# A minibinder against a HIRAN domain, swap by swap

A tryptophan sits in a loop of this HIRAN domain-containing protein from Gammaproteobacteria, with an arginine on one side and a phenylalanine on the other. That loop, its neighboring strands and a nearby helix formed the site for a 79-residue minibinder.

Target sequence: MEYSVIVAGTGFEGRQGRIRLAVKEGMEVKLVPEPNNPHDENAIAVYVTVRRWFTLFLTTDVHIGYIKKERAKFFTKKLREGGKILGAYVKSMYLELDHPRVSLIVETDW

Starting binder: NNPYPVKKDYIKLIVYIIALIIAIKLKKIVKKKFSKKSKKAKKILKILDEMEKDSKDDIFLKTEVIKDKKKKQEYDANQ

The two are predicted to dock like this:
């Protein structure tokens, strides 16, 4: 199944700078559940993987925000039921805003 | 045991700084030794410009990762 997902918290605590530098369309995304997050036990952190040709052995996973709360709750439920996230990547972005907009495609086995 | 290790991040930061220095020095060498009208020199300079920019960006991004890990360490220590 494919889901179109908005990344929340892209303007929080100065993340705009890292997002503007790191995020490109089509980039690989890692989704990391944070069950010990004191604000939301269903939180799923979003990282983009920055890779360069001249550092083939080195990557940097940059935290850019969280899956929106309602979608994160749904995904967390499916993960508890034994579902798997097969992959994620950056679909689109509008980076000129005070809150940069980043949209993902998330692929799942449910 | 440290849940937020930064040693490998500092090593990567050093590698990115070295890449930046190499890009800058190679650009100077190419500009000295080749005609400004050379097609090969223009292509090489474009690649080195990208390497310089990407190295600067990666230094910033790796610094942000280190800052994030240090914040999490401080938060956990104050619980």

All structures and binding outcomes here were computed, not measured.

The binder's first helix lay against the target's F54, T55 and L58, while its second reached R18, L21, R52 and W53. Each mutant was built from and compared with the current lead, initially the starting binder.

## 1. D68->S

D68->S was predicted to impair binding severely. In the binder's second helix, D68 had formed a salt bridge with the target's R18. Serine is short and uncharged, and the mutant could not be placed reliably on the target, suggesting that this charge pair helped anchor it.

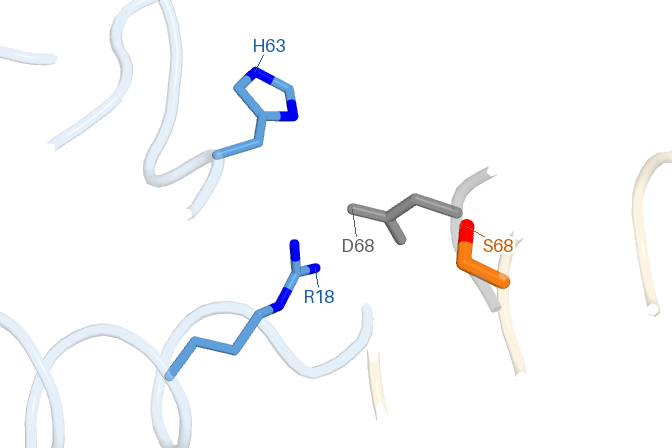
D68->S near the target's R18 and H63, with the old side chain gray, the new one orange and target residues blue. Only one of the repeated predictions is pictured each time, with dashes for its possible hydrogen bonds; the text follows the consensus of the predictions, so the two can differ.

## 2. D58->R

Computed binding went down sharply with D58->R. This second-helix aspartate had rested against the target's R52 in a salt bridge. The swap put a positive charge opposite another, and repulsion may explain why no dependable complex emerged.

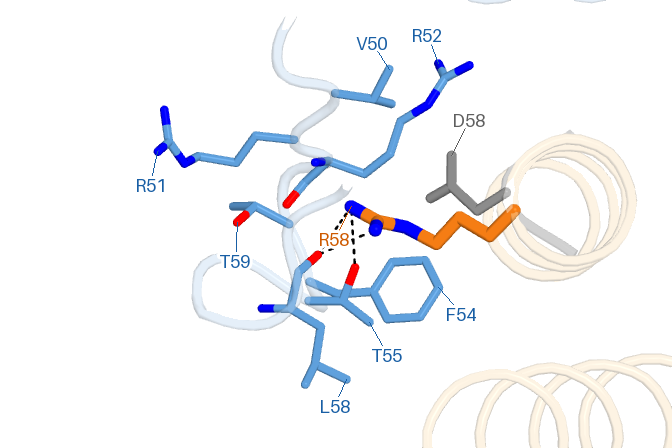
D58->R with target residues including V50, R52 and F54.

## 3. V65->S

The V65->S mutant was predicted to bind worse. V65, also in the second helix, only grazed the target's T60 and D61, and serine kept a faint contact with D61. So small a change in contacts did not explain the loss.

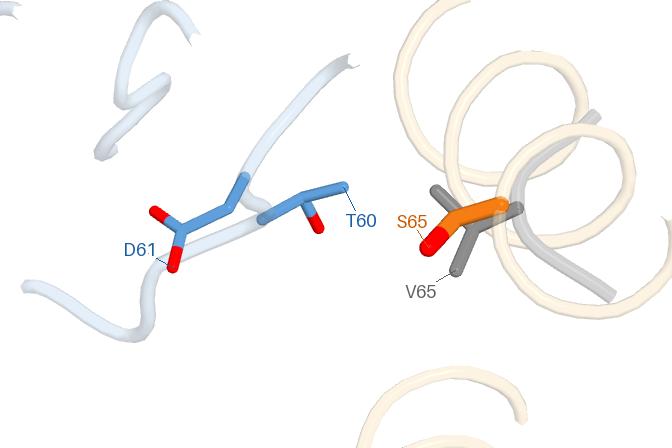
V65->S beside the target's T60 and D61.

## 4. D58->H/K72->L

D58->H/K72->L was expected to reduce affinity greatly. Histidine removed the negative charge paired with the target's R52, while leucine replaced a second-helix lysine that just brushed the target's E34 and Y47. The binding position became uncertain. Losing the salt bridge was the likelier cause, though the swaps were not separated.

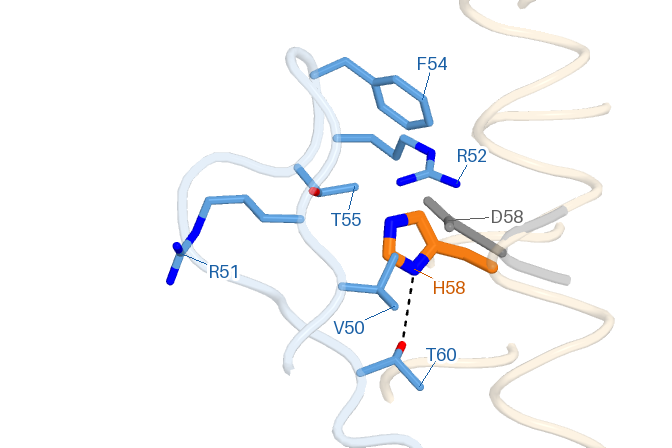
D58->H with target residues including V50, R52 and F54.

## 5. Y16->L/K62->E

Y16->L/K62->E left predicted binding about the same. The first helix's Y16 had leaned on the target's T55 and hydrogen-bonded to T60, whereas leucine hardly reached T55. In the second helix, glutamate preserved K62's hydrogen bond to target T60 but not its packing.

Elsewhere, binder K12 lost its packing against target L58, and binder D54 its salt bridge to R52. These contacts were apparently dispensable, or their loss was offset. The lead stayed unchanged.

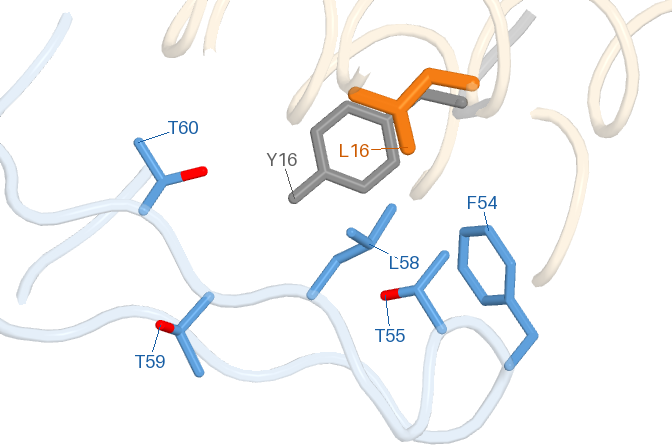
Y16->L near the target's T55, L58 and T60.

## 6. K72->M

With K72->M, computed binding held roughly level. Methionine gave up the lysine's glancing contacts with the target's E34 and Y47 and made no lasting ones of its own. This peripheral charge seemed to contribute little, and the swap was not kept.

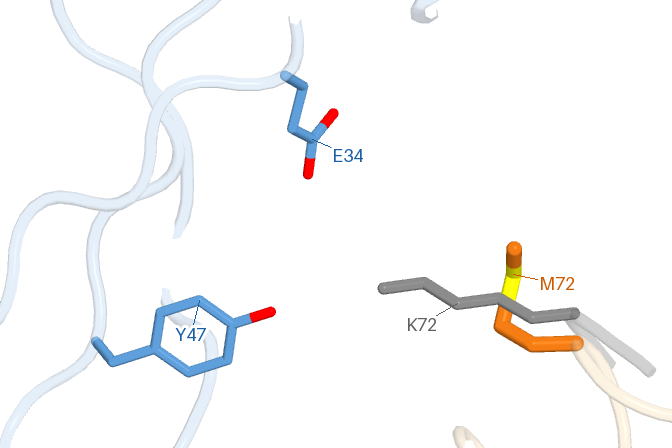
K72->M near the target's E34 and Y47.

## 7. D54->L

D54->L was predicted to improve binding, and the mutant became the current lead. In the second helix, D54 had sat against the target's R52 and F54, forming a salt bridge with the arginine. Leucine touched both without that bridge, and binder K62 also lost its hydrogen bond to target T60. A nonpolar side chain probably suited the aromatic ring and the arginine's hydrocarbon stem better, while binder D58 still supplied a countercharge.

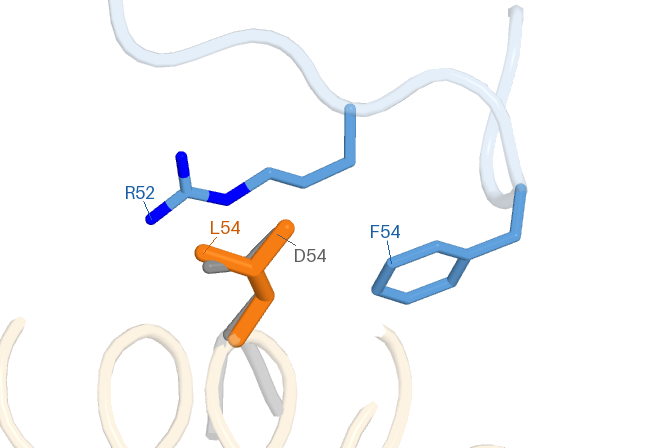
D54->L against the target's R52 and F54.

## 8. L54->F

L54->F made little difference to expected affinity. Phenylalanine covered the same target residues, R52 and F54, and binder E50 gained a hydrogen bond to target W53. The position seemed to accept either hydrophobic side chain, with no clear reward for the ring. Leucine stayed.

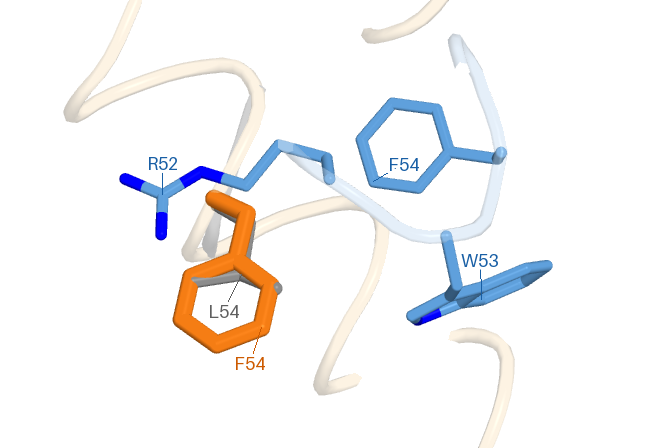
L54->F beside the target's R52, W53 and F54.

## 9. D57->L

The D57->L mutant was predicted to bind far worse. This second-helix aspartate had only light contact with the target's L21 and R52, yet replacing it left no reliable binding arrangement. Those contacts hardly accounted for the drop. Perhaps negative charge near R52 mattered even without a salt bridge, especially with binder D54 already gone.

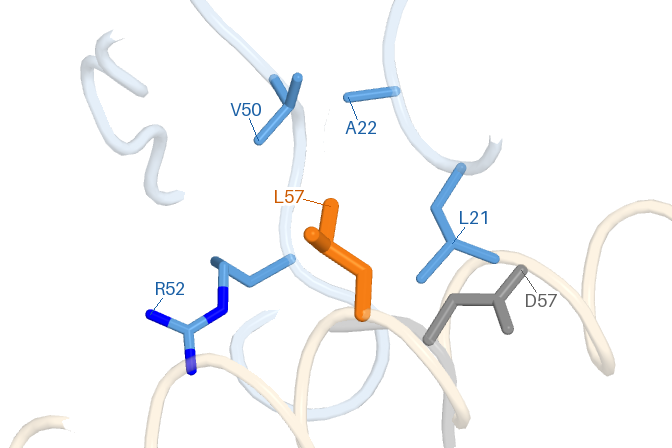
D57->L near the target's L21, A22, V50 and R52.

## 10. I47->Y/L61->F

Computed binding fell steeply with I47->Y/L61->F. Both positions lay in the second helix, where I47 had rested on the target's W53 and L61 had nestled among its R18, A22 and V62. With the larger aromatic side chains, the model found no convincing fit. Crowding was plausible, but neither swap could be blamed individually.

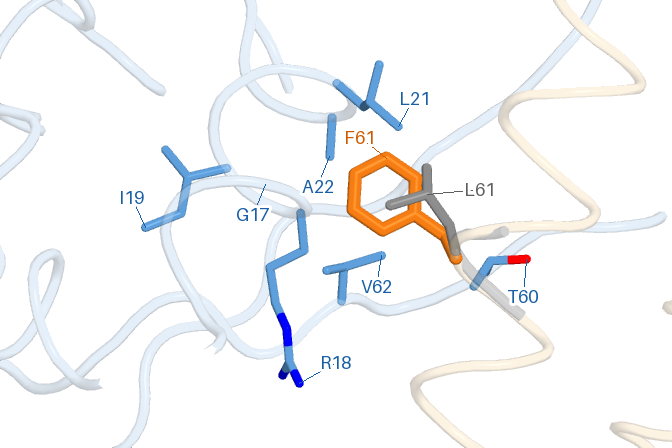
L61->F, with the mutant overlaid on the earlier design's pose, near target residues including R18, A22 and V62.

## 11. N1->D

N1->D had no clear effect on predicted binding and was set aside. The asparagine, in the binder's N-terminal loop, had no persistent contact with the target. Aspartate came close to the like-charged target D61, but a flexible chain end can presumably ease such repulsion.

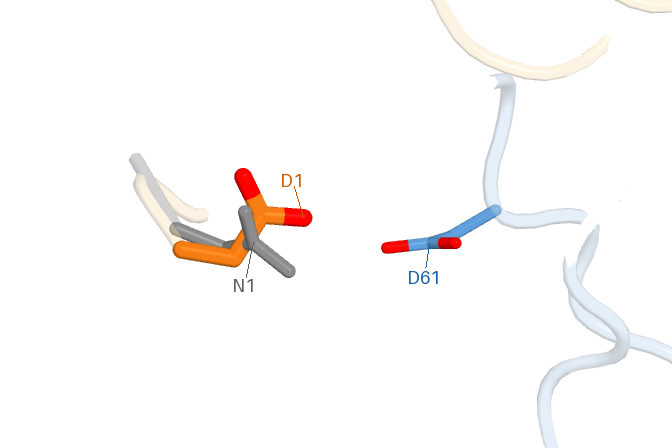
N1->D near the target's D61.

## 12. D58->N

D58->N was expected to reduce affinity drastically. Asparagine is nearly the size of aspartate and can still form hydrogen bonds, but it cannot make a salt bridge with the target's R52. Again the complex could not be modelled with confidence. Alongside the arginine and histidine mutants, this pointed to a need for the negative charge itself.

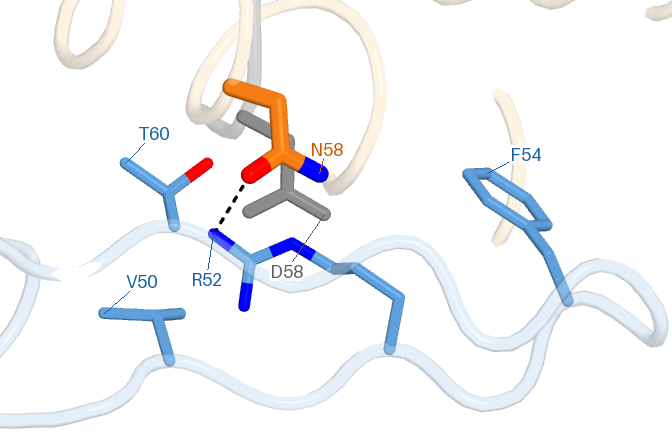
D58->N among the target's V50, R52, F54 and T60.

## 13. V65->S

V65->S, now on the lead carrying L54, was again predicted to impair binding. Like valine, serine only skimmed the target's T60 and D61. Binder Y16 even gained packing on target L58, K62 a hydrogen bond to target T60, and K72 a salt bridge to target E34. The contacts offered no explanation, though valine may have supported the binder's own packing.

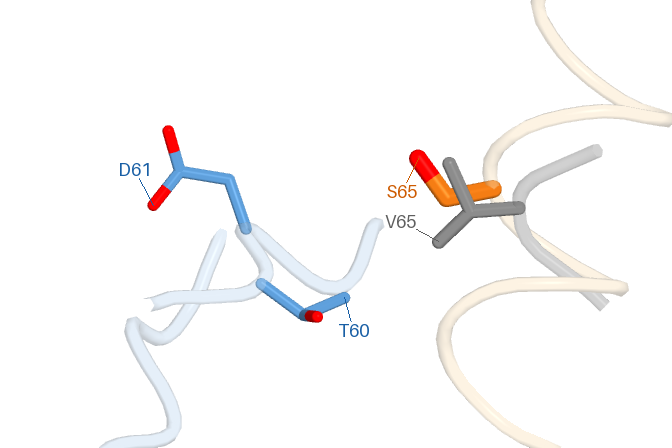
V65->S next to the target's T60 and D61.

## 14. Y16->A

Expected affinity scarcely moved with Y16->A, so the lead kept its tyrosine. Alanine lost both the packing on target T55 and the hydrogen bond to target T60. Meanwhile, binder K62 hydrogen-bonded to that T60, and binder K72 to target Y47, possibly compensating. As in mutant 5, the tyrosine looked replaceable.

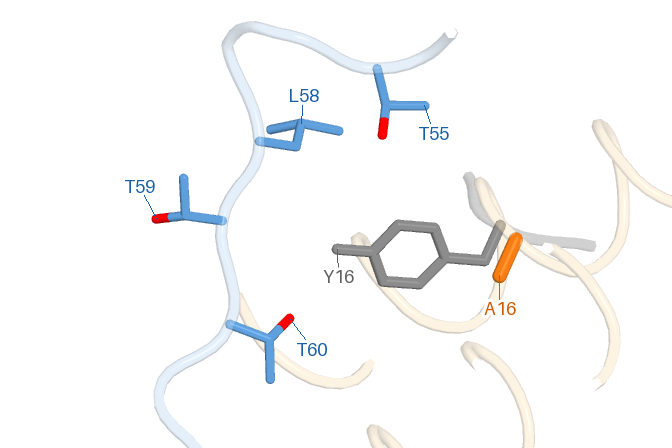
Y16->A near the target's T55, L58 and T60.

## 15. A19->S

Computed binding went up with A19->S, which joined L54 in the current lead. Both alanine and serine, on the first helix, lay against the target's F54, and the new hydroxyl showed no hydrogen bond to the target. However, binder Y16 gained packing on target L58, and binder K62 recovered its hydrogen bond to target T60. The benefit may have come from a subtle reseating of the helices.

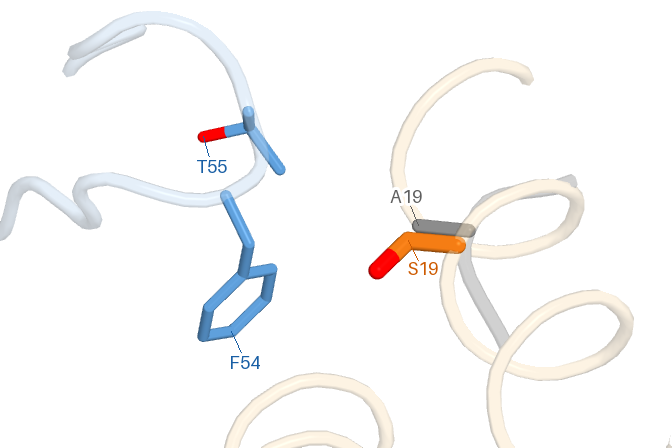
A19->S beside the target's F54 and T55.

## 16. D57->E/K62->Q

D57->E/K62->Q was expected to enhance affinity, and both swaps were carried forward. Glutamate kept the aspartate's charge and its contact with target L21, while reaching far enough to form a salt bridge with target R52. Glutamine retained the hydrogen bond to target T60, though not lysine's packing there. The new bridge was a plausible contributor, but neither swap was tested alone.

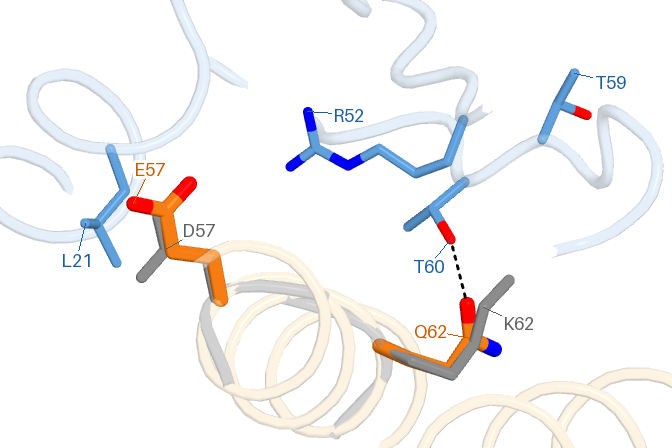
D57->E/K62->Q with the target's L21, R52, T59 and T60.

## The final design

The best design combined A19->S/D54->L/D57->E/K62->Q. It had a confidently modelled interface and was predicted to bind far better than the starting binder.

Final binder: NNPYPVKKDYIKLIVYIISLIIAIKLKKIVKKKFSKKSKKAKKILKILDEMEKLSKEDIFLQTEVIKDKKKKQEYDANQ

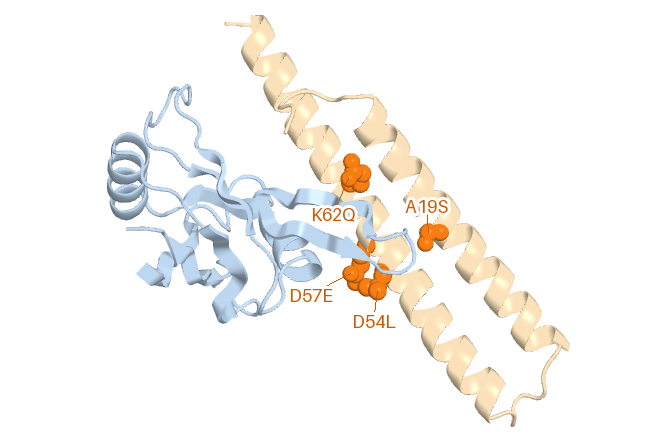
The final complex, with the target pale blue, the binder pale orange and side chains that differ from the start as orange spheres.

## What this target wants

The predictions favored acidic partners for two target arginines. R52 was met by binder D58 and E57, and R18 by binder D68 and the untested E64.

Around the target's F54, they favored a hydrophobic side chain at binder position 54, either leucine or phenylalanine, and serine over alanine at 19. Binder I47 covered target W53, while binder L61 filled the patch formed by target R18, A22, V50 and V62. Binder position 62 could hydrogen-bond to target T60 with lysine, glutamate or glutamine, and positions 1, 16 and 72 tolerated their individual swaps.

The predictions argued against removing the negative charge at binder 57, 58 or 68, placing serine at 65, or enlarging 47 and 61 together to aromatics.